The binder covers a surface formed by several helical stretches and their adjoining loops on a bacterial protein of the dual specificity protein phosphatase family. On this target, aromatic rings and small nonpolar side chains lie alongside charged groups. The binder, a 73-residue minibinder, meets them with two helices.

Target sequence: MDWFSKRDDHDHHRATRGGQRPSVSEISDELLIGEYPALGDIEWLKDTYNVAAVHNLQDDDDLRHNGLDLKQLRAEYDARGIRFRRTPIQDGSADAMADRLAVALADLRELVDGHGRVYLHCNGGLNRAPTLAIAFLRAHRWMSLEEALALVKTRRACGPFMTVLEDYFGPRDFKPDR

Starting binder sequence: MSTREELRQTEEEAERLKAEYERVMALDVAAALDGSKASKKRSREARKEMRKLAKQLDYLNARIRELRRRLAQ

Here is the predicted structure of the unmutated complex.
Amino acid sequence: MDWFSKRDDHDHHRATRGGQRPSVSEISDELLIGEYPALGDIEWLKDTYNVAAVHNLQDDDDLRHNGLDLKQLRAEYDARGIRFRRTPIQDGSADAMADRLAVALADLRELVDGHGRVYLHCNGGLNRAPTLAIAFLRAHRWMSLEEALALVKTRRACGPFMTVLEDYFGPRDFKPDR
Amino acid sequence: MSTREELRQTEEEAERLKAEYERVMALDVAAALDGSKASKKRSREARKEMRKLAKQLDYLNARIRELRRRLAQ
């Protein structure tokens, strides 16, 4: 039982990310990206952003490092009617991102289709989640890679794996003026 | 052909190519899940086709935007 910490504010009664909420960035009406939520952040995430589904890119090492229990996370999402999908991608690895991109993209597409707002996250929301968001915009919202990168970077300071995306979708092209 | 008719035809072609793009993407996903040597070749072939389709779709979508702009004038 934490604190004292037991004031009326739910944020202080449940495990959160070191006492701070995850940083969340809205990419579009249907897609948000950001930092991982701990158990104590999930109600806040639902209440603040009306999230209908979560796409978690954390691998097992991420979960252990951040003290997260997958069974408890799934139960918390389920209790709040939030659909949950996990596609693990090793942190800091362009090769892992490349290897998992096709499957992760299909998983994200399924969540977005008819499911309301989707929160896509990794650990820090700096690499893997922005990369997949750009991939989704390219593949399923028909933005160029340049347009999708610009949109995501306008909404969030991040470093997507652009070489991975260019290898998957082809090099970024200038579209000649017609 | 009228601008409206060209728009309709261009939208129809884009929808056909989107369906093909989705089919080829599903092949890439299946190959990624399989992981065998033969599956990796299928994945590379799928990605080449996806890139060709995406370039065609980029052109068609740009044309659709232009035609819609003309009709809105």

Every structure here is predicted, and every binding outcome is computed from those structures rather than measured.

In the starting model, the target's loop residue Trp142 is surrounded by binder residues Lys18, Tyr21 and Leu57, and the target's Tyr168 by binder residues Asp28, Arg47 and Met50. The binder's Glu22 and Asp58 form salt bridges with target Arg109 and Arg138, respectively. Each design is compared with the template, the best binder so far, which is initially the starting sequence.

## Design 1: Arg47His

The Arg47His variant shows a loss in predicted affinity. Arg47, on the binder's second helix, rests against target Tyr168, whereas the histidine cannot be placed reliably. A shorter, stiffer side chain may be unable to lie along the tyrosine ring as arginine does. The template keeps Arg47.

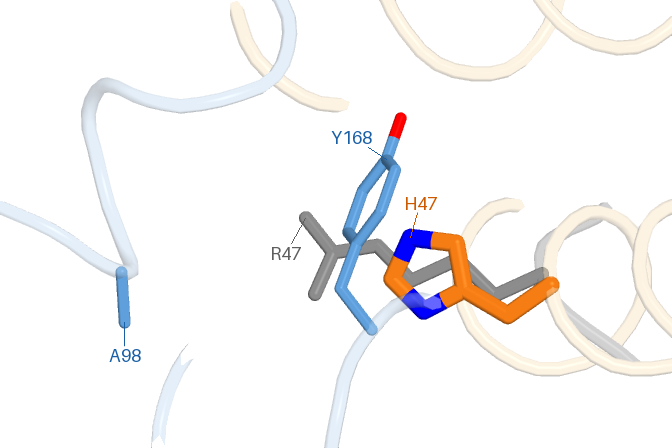
Arg47His beside target Ala98 and Tyr168, with the old side chain in gray, the new one in orange and target residues in blue. Dashes in these pictures mark polar contacts in a single prediction; the description keeps to bonds found in a majority of the models.

## Design 2: Arg51Met

Introduced into the template, Arg51Met produces a large loss in predicted binding. Arg51, one turn further along the second helix, hydrogen bonds to the backbone of target Asp167 and lies against Phe169 and Gly170, where a target helix gives way to a loop. The methionine's position is uncertain. It offers a long, flexible chain but no hydrogen bond donor, which suggests that the polar tip of arginine matters here. Arg51 stays.

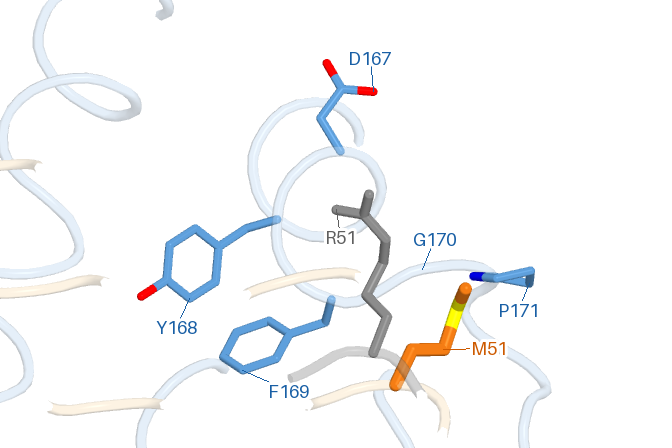
Arg51Met with the target segment from Asp167 to Pro171.

## Design 3: Arg51Tyr

With Arg51Tyr, the binder is predicted to bind the target far less avidly. The model finds no dependable arrangement for the tyrosine. Its hydroxyl can donate a hydrogen bond, but it sits on a rigid, neutral ring that probably cannot approach the backbone of target Asp167 as arginine does. The template is unchanged.

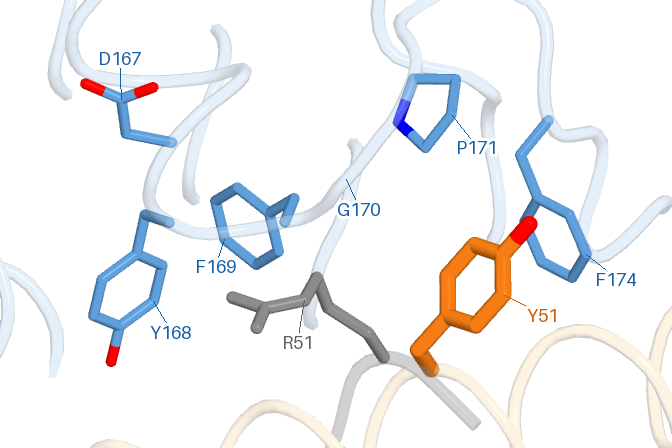
Arg51Tyr with target residues Asp167 to Pro171 and Phe174.

## Design 4: Arg47Lys

Arg47Lys leaves the binder's modelled hold on the target looser than the template's. Lysine preserves the positive charge, yet has no well-defined position to replace the arginine's contact with target Tyr168. Taken with the histidine result, this suggests that the site favors length combined with a flat guanidinium group. Arg47 is retained.

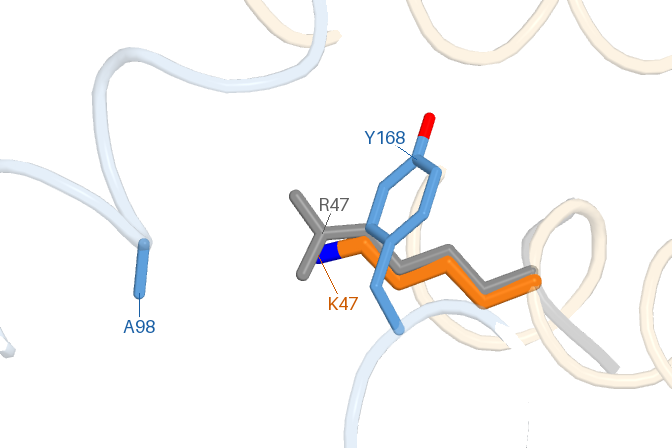
Arg47Lys near target Ala98 and Tyr168.

## Design 5: Lys18Met

Introducing Lys18Met into the binder sharply lowers its computed affinity. Lys18, on the first helix, lies against target Trp142, while the methionine's placement is unresolved. Lysine can offer a tryptophan both a hydrocarbon chain and a positive charge attracted to the ring face. Methionine lacks that charge, a possible reason for the loss. The mutation is dropped.

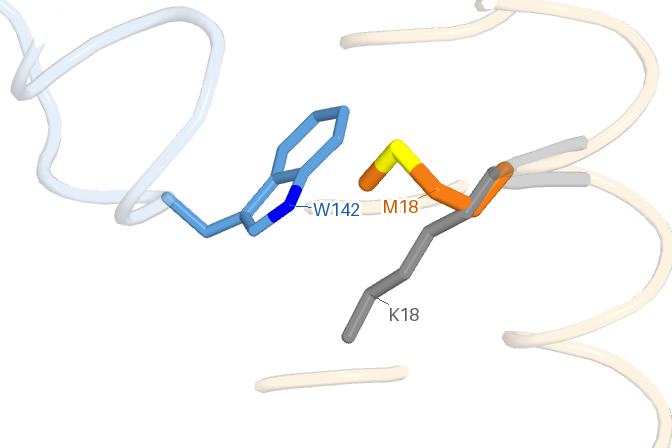
Lys18Met beside target Trp142, with the variant laid onto the template's pose.

## Design 6: Leu33Arg

If Leu33Arg is introduced, the predicted verdict for binding is improvement. Leu33, on the first helix, makes a nonpolar contact with target Val103. Arginine reaches further and forms a salt bridge with target Asp107. It also comes near the like charge of target Arg85, but the attraction appears to outweigh the repulsion. This design becomes the template.

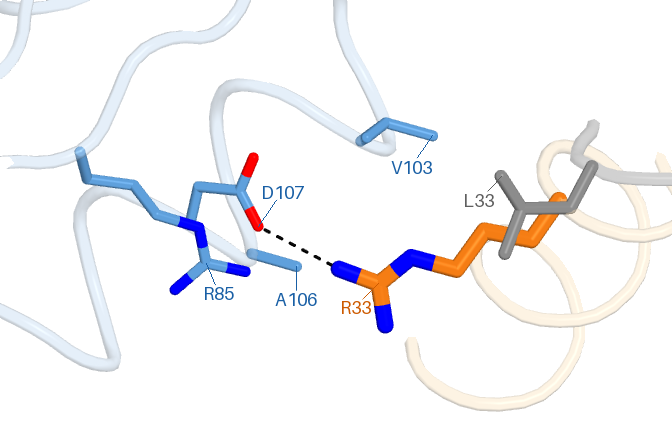
Leu33Arg among target Arg85, Val103, Ala106 and Asp107.

## Design 7: Val29Ile

The Val29Ile variant loses predicted affinity. Val29, on the first helix, fits against target Ala102 and Ala106, while isoleucine keeps only the Ala106 contact. Binder Arg33 is no longer close to target Arg85, but any relief from that repulsion does not compensate. The shallow alanine surface may leave little room for an extra carbon. Val29 stays.

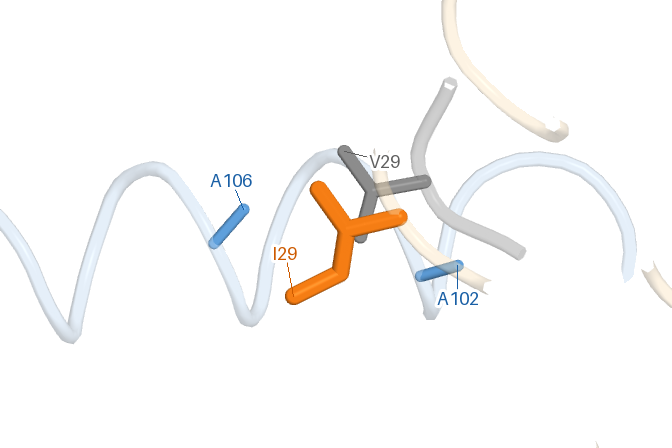
Val29Ile facing target Ala102 and Ala106.

## Design 8: Asp58Glu

Placed in the template, Asp58Glu produces a large loss in computed binding. Asp58, on the second helix, forms a salt bridge with target Arg138, and the glutamate cannot be located with confidence. Since the charge is the same, the added methylene is the likely problem: a salt bridge depends on distance and orientation too. The template keeps Asp58.

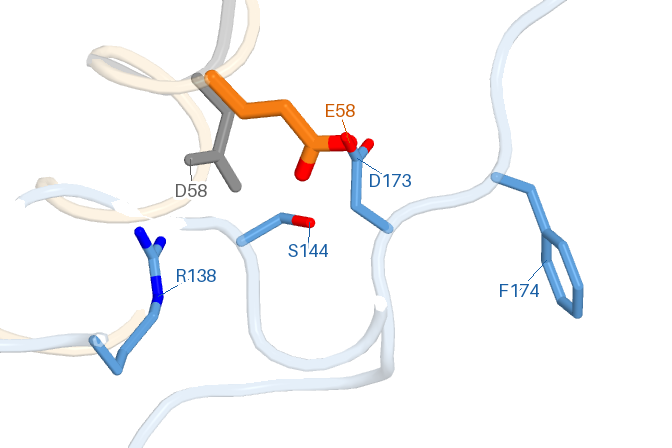
Asp58Glu laid onto the template's pose, with target Arg138, Ser144, Asp173 and Phe174.

## Design 9: Arg33Glu

With Arg33Glu, the binder is expected to bind less avidly. The salt bridge to target Asp107 disappears, and glutamate only grazes target Val103. Reversing the charge removes the repulsion from target Arg85 but creates no pairing with it, so Asp107 seems to be the useful partner for this position. Arg33 remains.

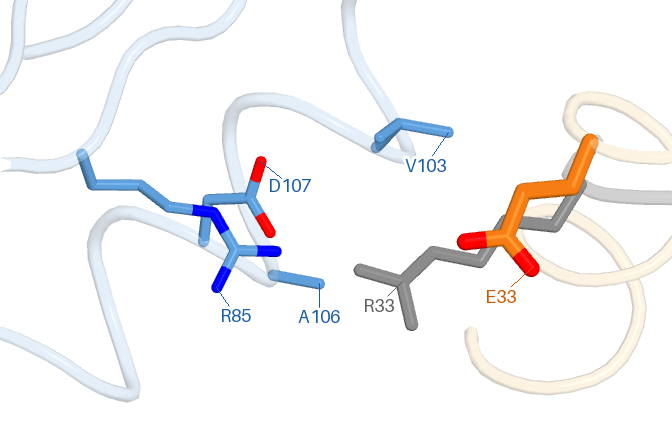
Arg33Glu with target Arg85, Val103, Ala106 and Asp107.

## Design 10: Arg51Leu

Arg51Leu leaves the predicted hold on the target much looser. In the template, Arg51 bonds to the backbone of target Asp167 and leans on Phe169; leucine has no trustworthy placement. As with methionine, a nonpolar side chain could in principle suit the phenylalanine but cannot supply the hydrogen bond. The mutation is set aside.

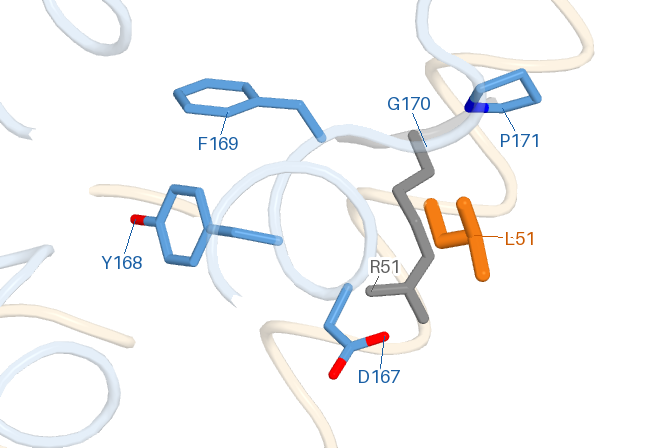
Arg51Leu alongside target residues Asp167 to Pro171.

## Design 11: Asp58Ser

Introducing Asp58Ser greatly lowers the binder's predicted affinity. Serine is short and neutral, so it cannot reproduce the salt bridge to target Arg138, and the model leaves its contacts uncertain. Read with the glutamate result, this suggests that position 58 needs both the charge and the length of aspartate. Asp58 is kept.

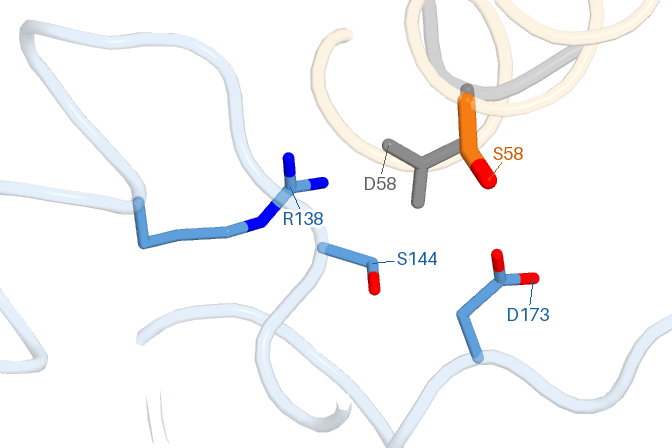
Asp58Ser laid onto the template's pose, with target Arg138, Ser144 and Asp173.

## Design 12: Arg33Met

If Arg33Met is introduced, the computed verdict is impaired binding. Methionine has much of arginine's length, but it only brushes target Val103 and cannot pair with Asp107. Reach alone therefore seems insufficient to explain the advantage of Arg33, which stays in the template.

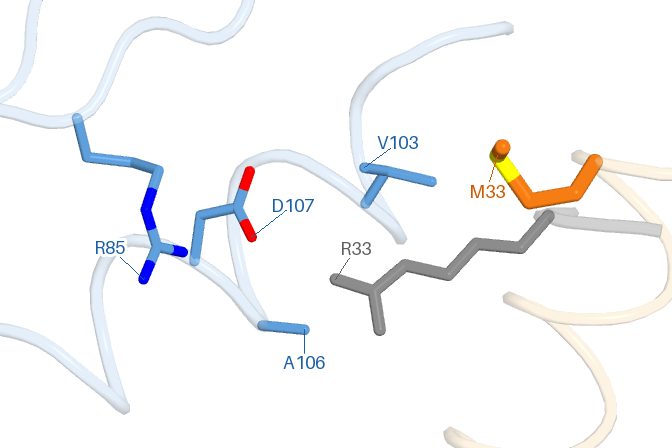
Arg33Met near target Arg85, Val103, Ala106 and Asp107.

## Design 13: Arg68Lys

The Arg68Lys variant gains predicted affinity. Position 68 lies near the end of the second helix, where neither arginine nor lysine touches the target consistently. Elsewhere, a hydrogen bond between binder Glu22 and target His140 is lost. The contacts do not explain the gain. This design becomes the template, carrying Arg33 and Lys68.

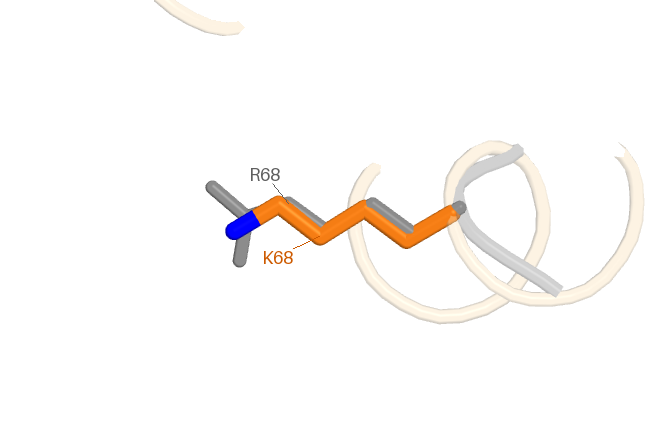
Arg68Lys with the previous binder laid onto the new pose and no target residue near enough to draw.

## Design 14: Arg33Tyr

Introduced into the template, Arg33Tyr produces a loss in modelled binding. Both side chains rest on target Val103, but tyrosine gives up the salt bridge to Asp107. Other contacts shift as well. Binder Met25 moves from target His140 to Ala139, binder Arg51 gains contact with target Gly170 but loses a hydrogen bond to the Tyr168 backbone, and the backbone of binder Ala54 gains one to target Arg138.

These shifts complicate the reading, but the missing salt bridge is common to leucine, glutamate, methionine and tyrosine at position 33, making it the likeliest cause. Arg33 is retained.

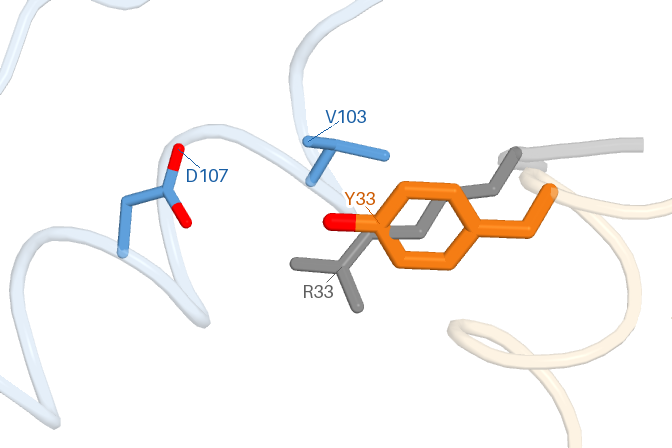
Arg33Tyr beside target Val103 and Asp107.

## Design 15: Arg51His

With Arg51His, the binder is predicted to bind much less avidly. The template's Arg51 hydrogen bonds to the backbone of target Asp167 and Tyr168 while lying against Phe169. No clear position emerges for histidine. Although it can donate a hydrogen bond, it is short and usually neutral, and probably cannot span the same gap. The template is unchanged.

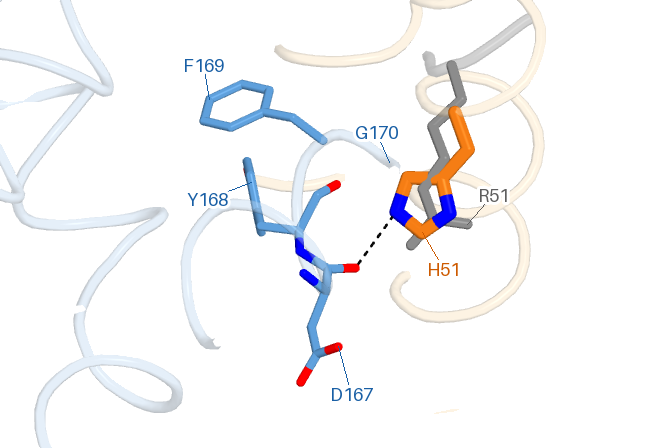
Arg51His with target Asp167, Tyr168, Phe169 and Gly170.

## Design 16: Leu57Val

Leu57Val leaves the binder's computed hold on the target far tighter than the template's. At this second-helix position, both leucine and valine sit against target Trp142, and with valine the hydrogen bond from binder Glu22 to target His140 returns. The smaller side chain may let the helices settle more comfortably around the tryptophan, although the contacts alone do not account for so large a gain. Val57 joins Arg33 and Lys68 in the new template.

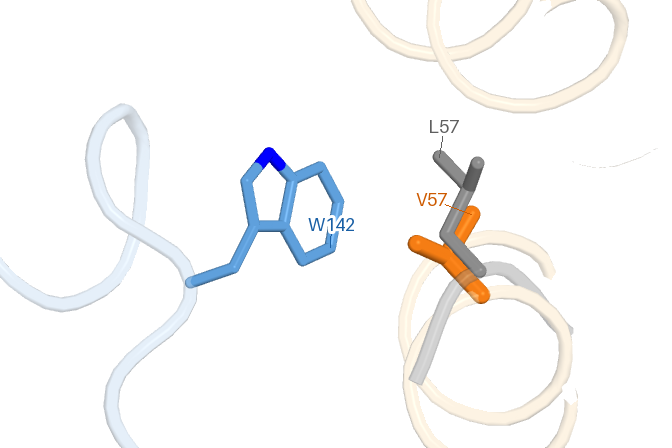
Leu57Val next to target Trp142.

## Design 17: Asn61Ile

Introducing Asn61Ile keeps the binder's predicted affinity about the same. Asn61, a turn beyond Val57, makes only glancing contact with target Trp142, and isoleucine engages the ring more fully. The added nonpolar contact brings no clear benefit, perhaps because the binder already covers this tryptophan well. The template keeps Asn61.

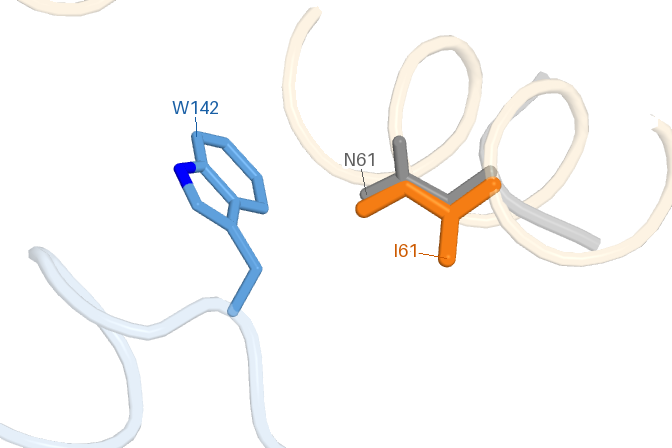
Asn61Ile next to target Trp142.

## The resulting binder

The best design is Design 16, which combines Leu33Arg, Leu57Val and Arg68Lys. Its predicted binding is far better than that of the starting sequence, and its interface is modelled with confidence.

Final binder sequence: MSTREELRQTEEEAERLKAEYERVMALDVAAARDGSKASKKRSREARKEMRKLAKQVDYLNARIRELKRRLAQ

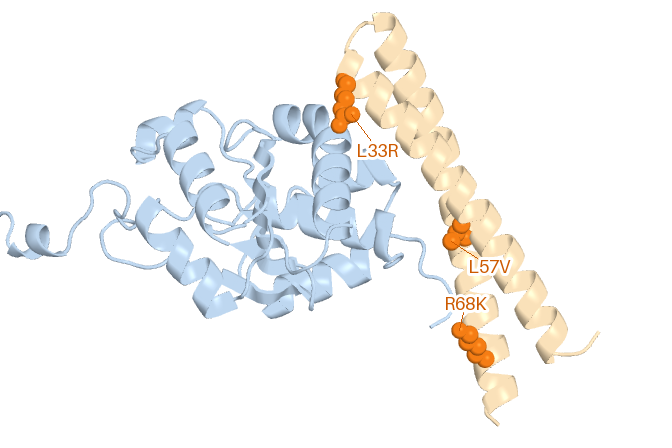
The final complex, with the target in pale blue, the binder in pale orange and the side chains changed by Leu33Arg, Leu57Val and Arg68Lys as orange spheres.

## What this target wants

The predictions favor a binder that fits closely around the target's Trp142 and Tyr168. Binder residues Lys18, Tyr21, Ala54 and Val57 surround the tryptophan, with lysine strongly preferred to methionine at 18 and valine to leucine at 57. Binder residues Asp28, Arg47 and Met50 meet the tyrosine, with arginine preferred to lysine or histidine at 47. Against target Ala102 and Ala106, a compact valine at 29 does better than isoleucine.

The favored polar contacts appear to depend on both charge and reach. Binder position 51 calls for arginine to engage the target backbone at Asp167 and Tyr168, position 58 for aspartate to pair with target Arg138, and position 33 for arginine to pair with target Asp107. Binder Glu22 contacts target Arg109 and His140, though no alternative is tested there. Lysine is favored at 68 for reasons the contacts do not reveal.

The predictions argue most strongly against replacing the binder's Lys18, Arg51 or Asp58, and they also discourage the larger side chains tried at 29 and 57. On this surface, even a swap that preserves charge or adds a single carbon can lower predicted affinity.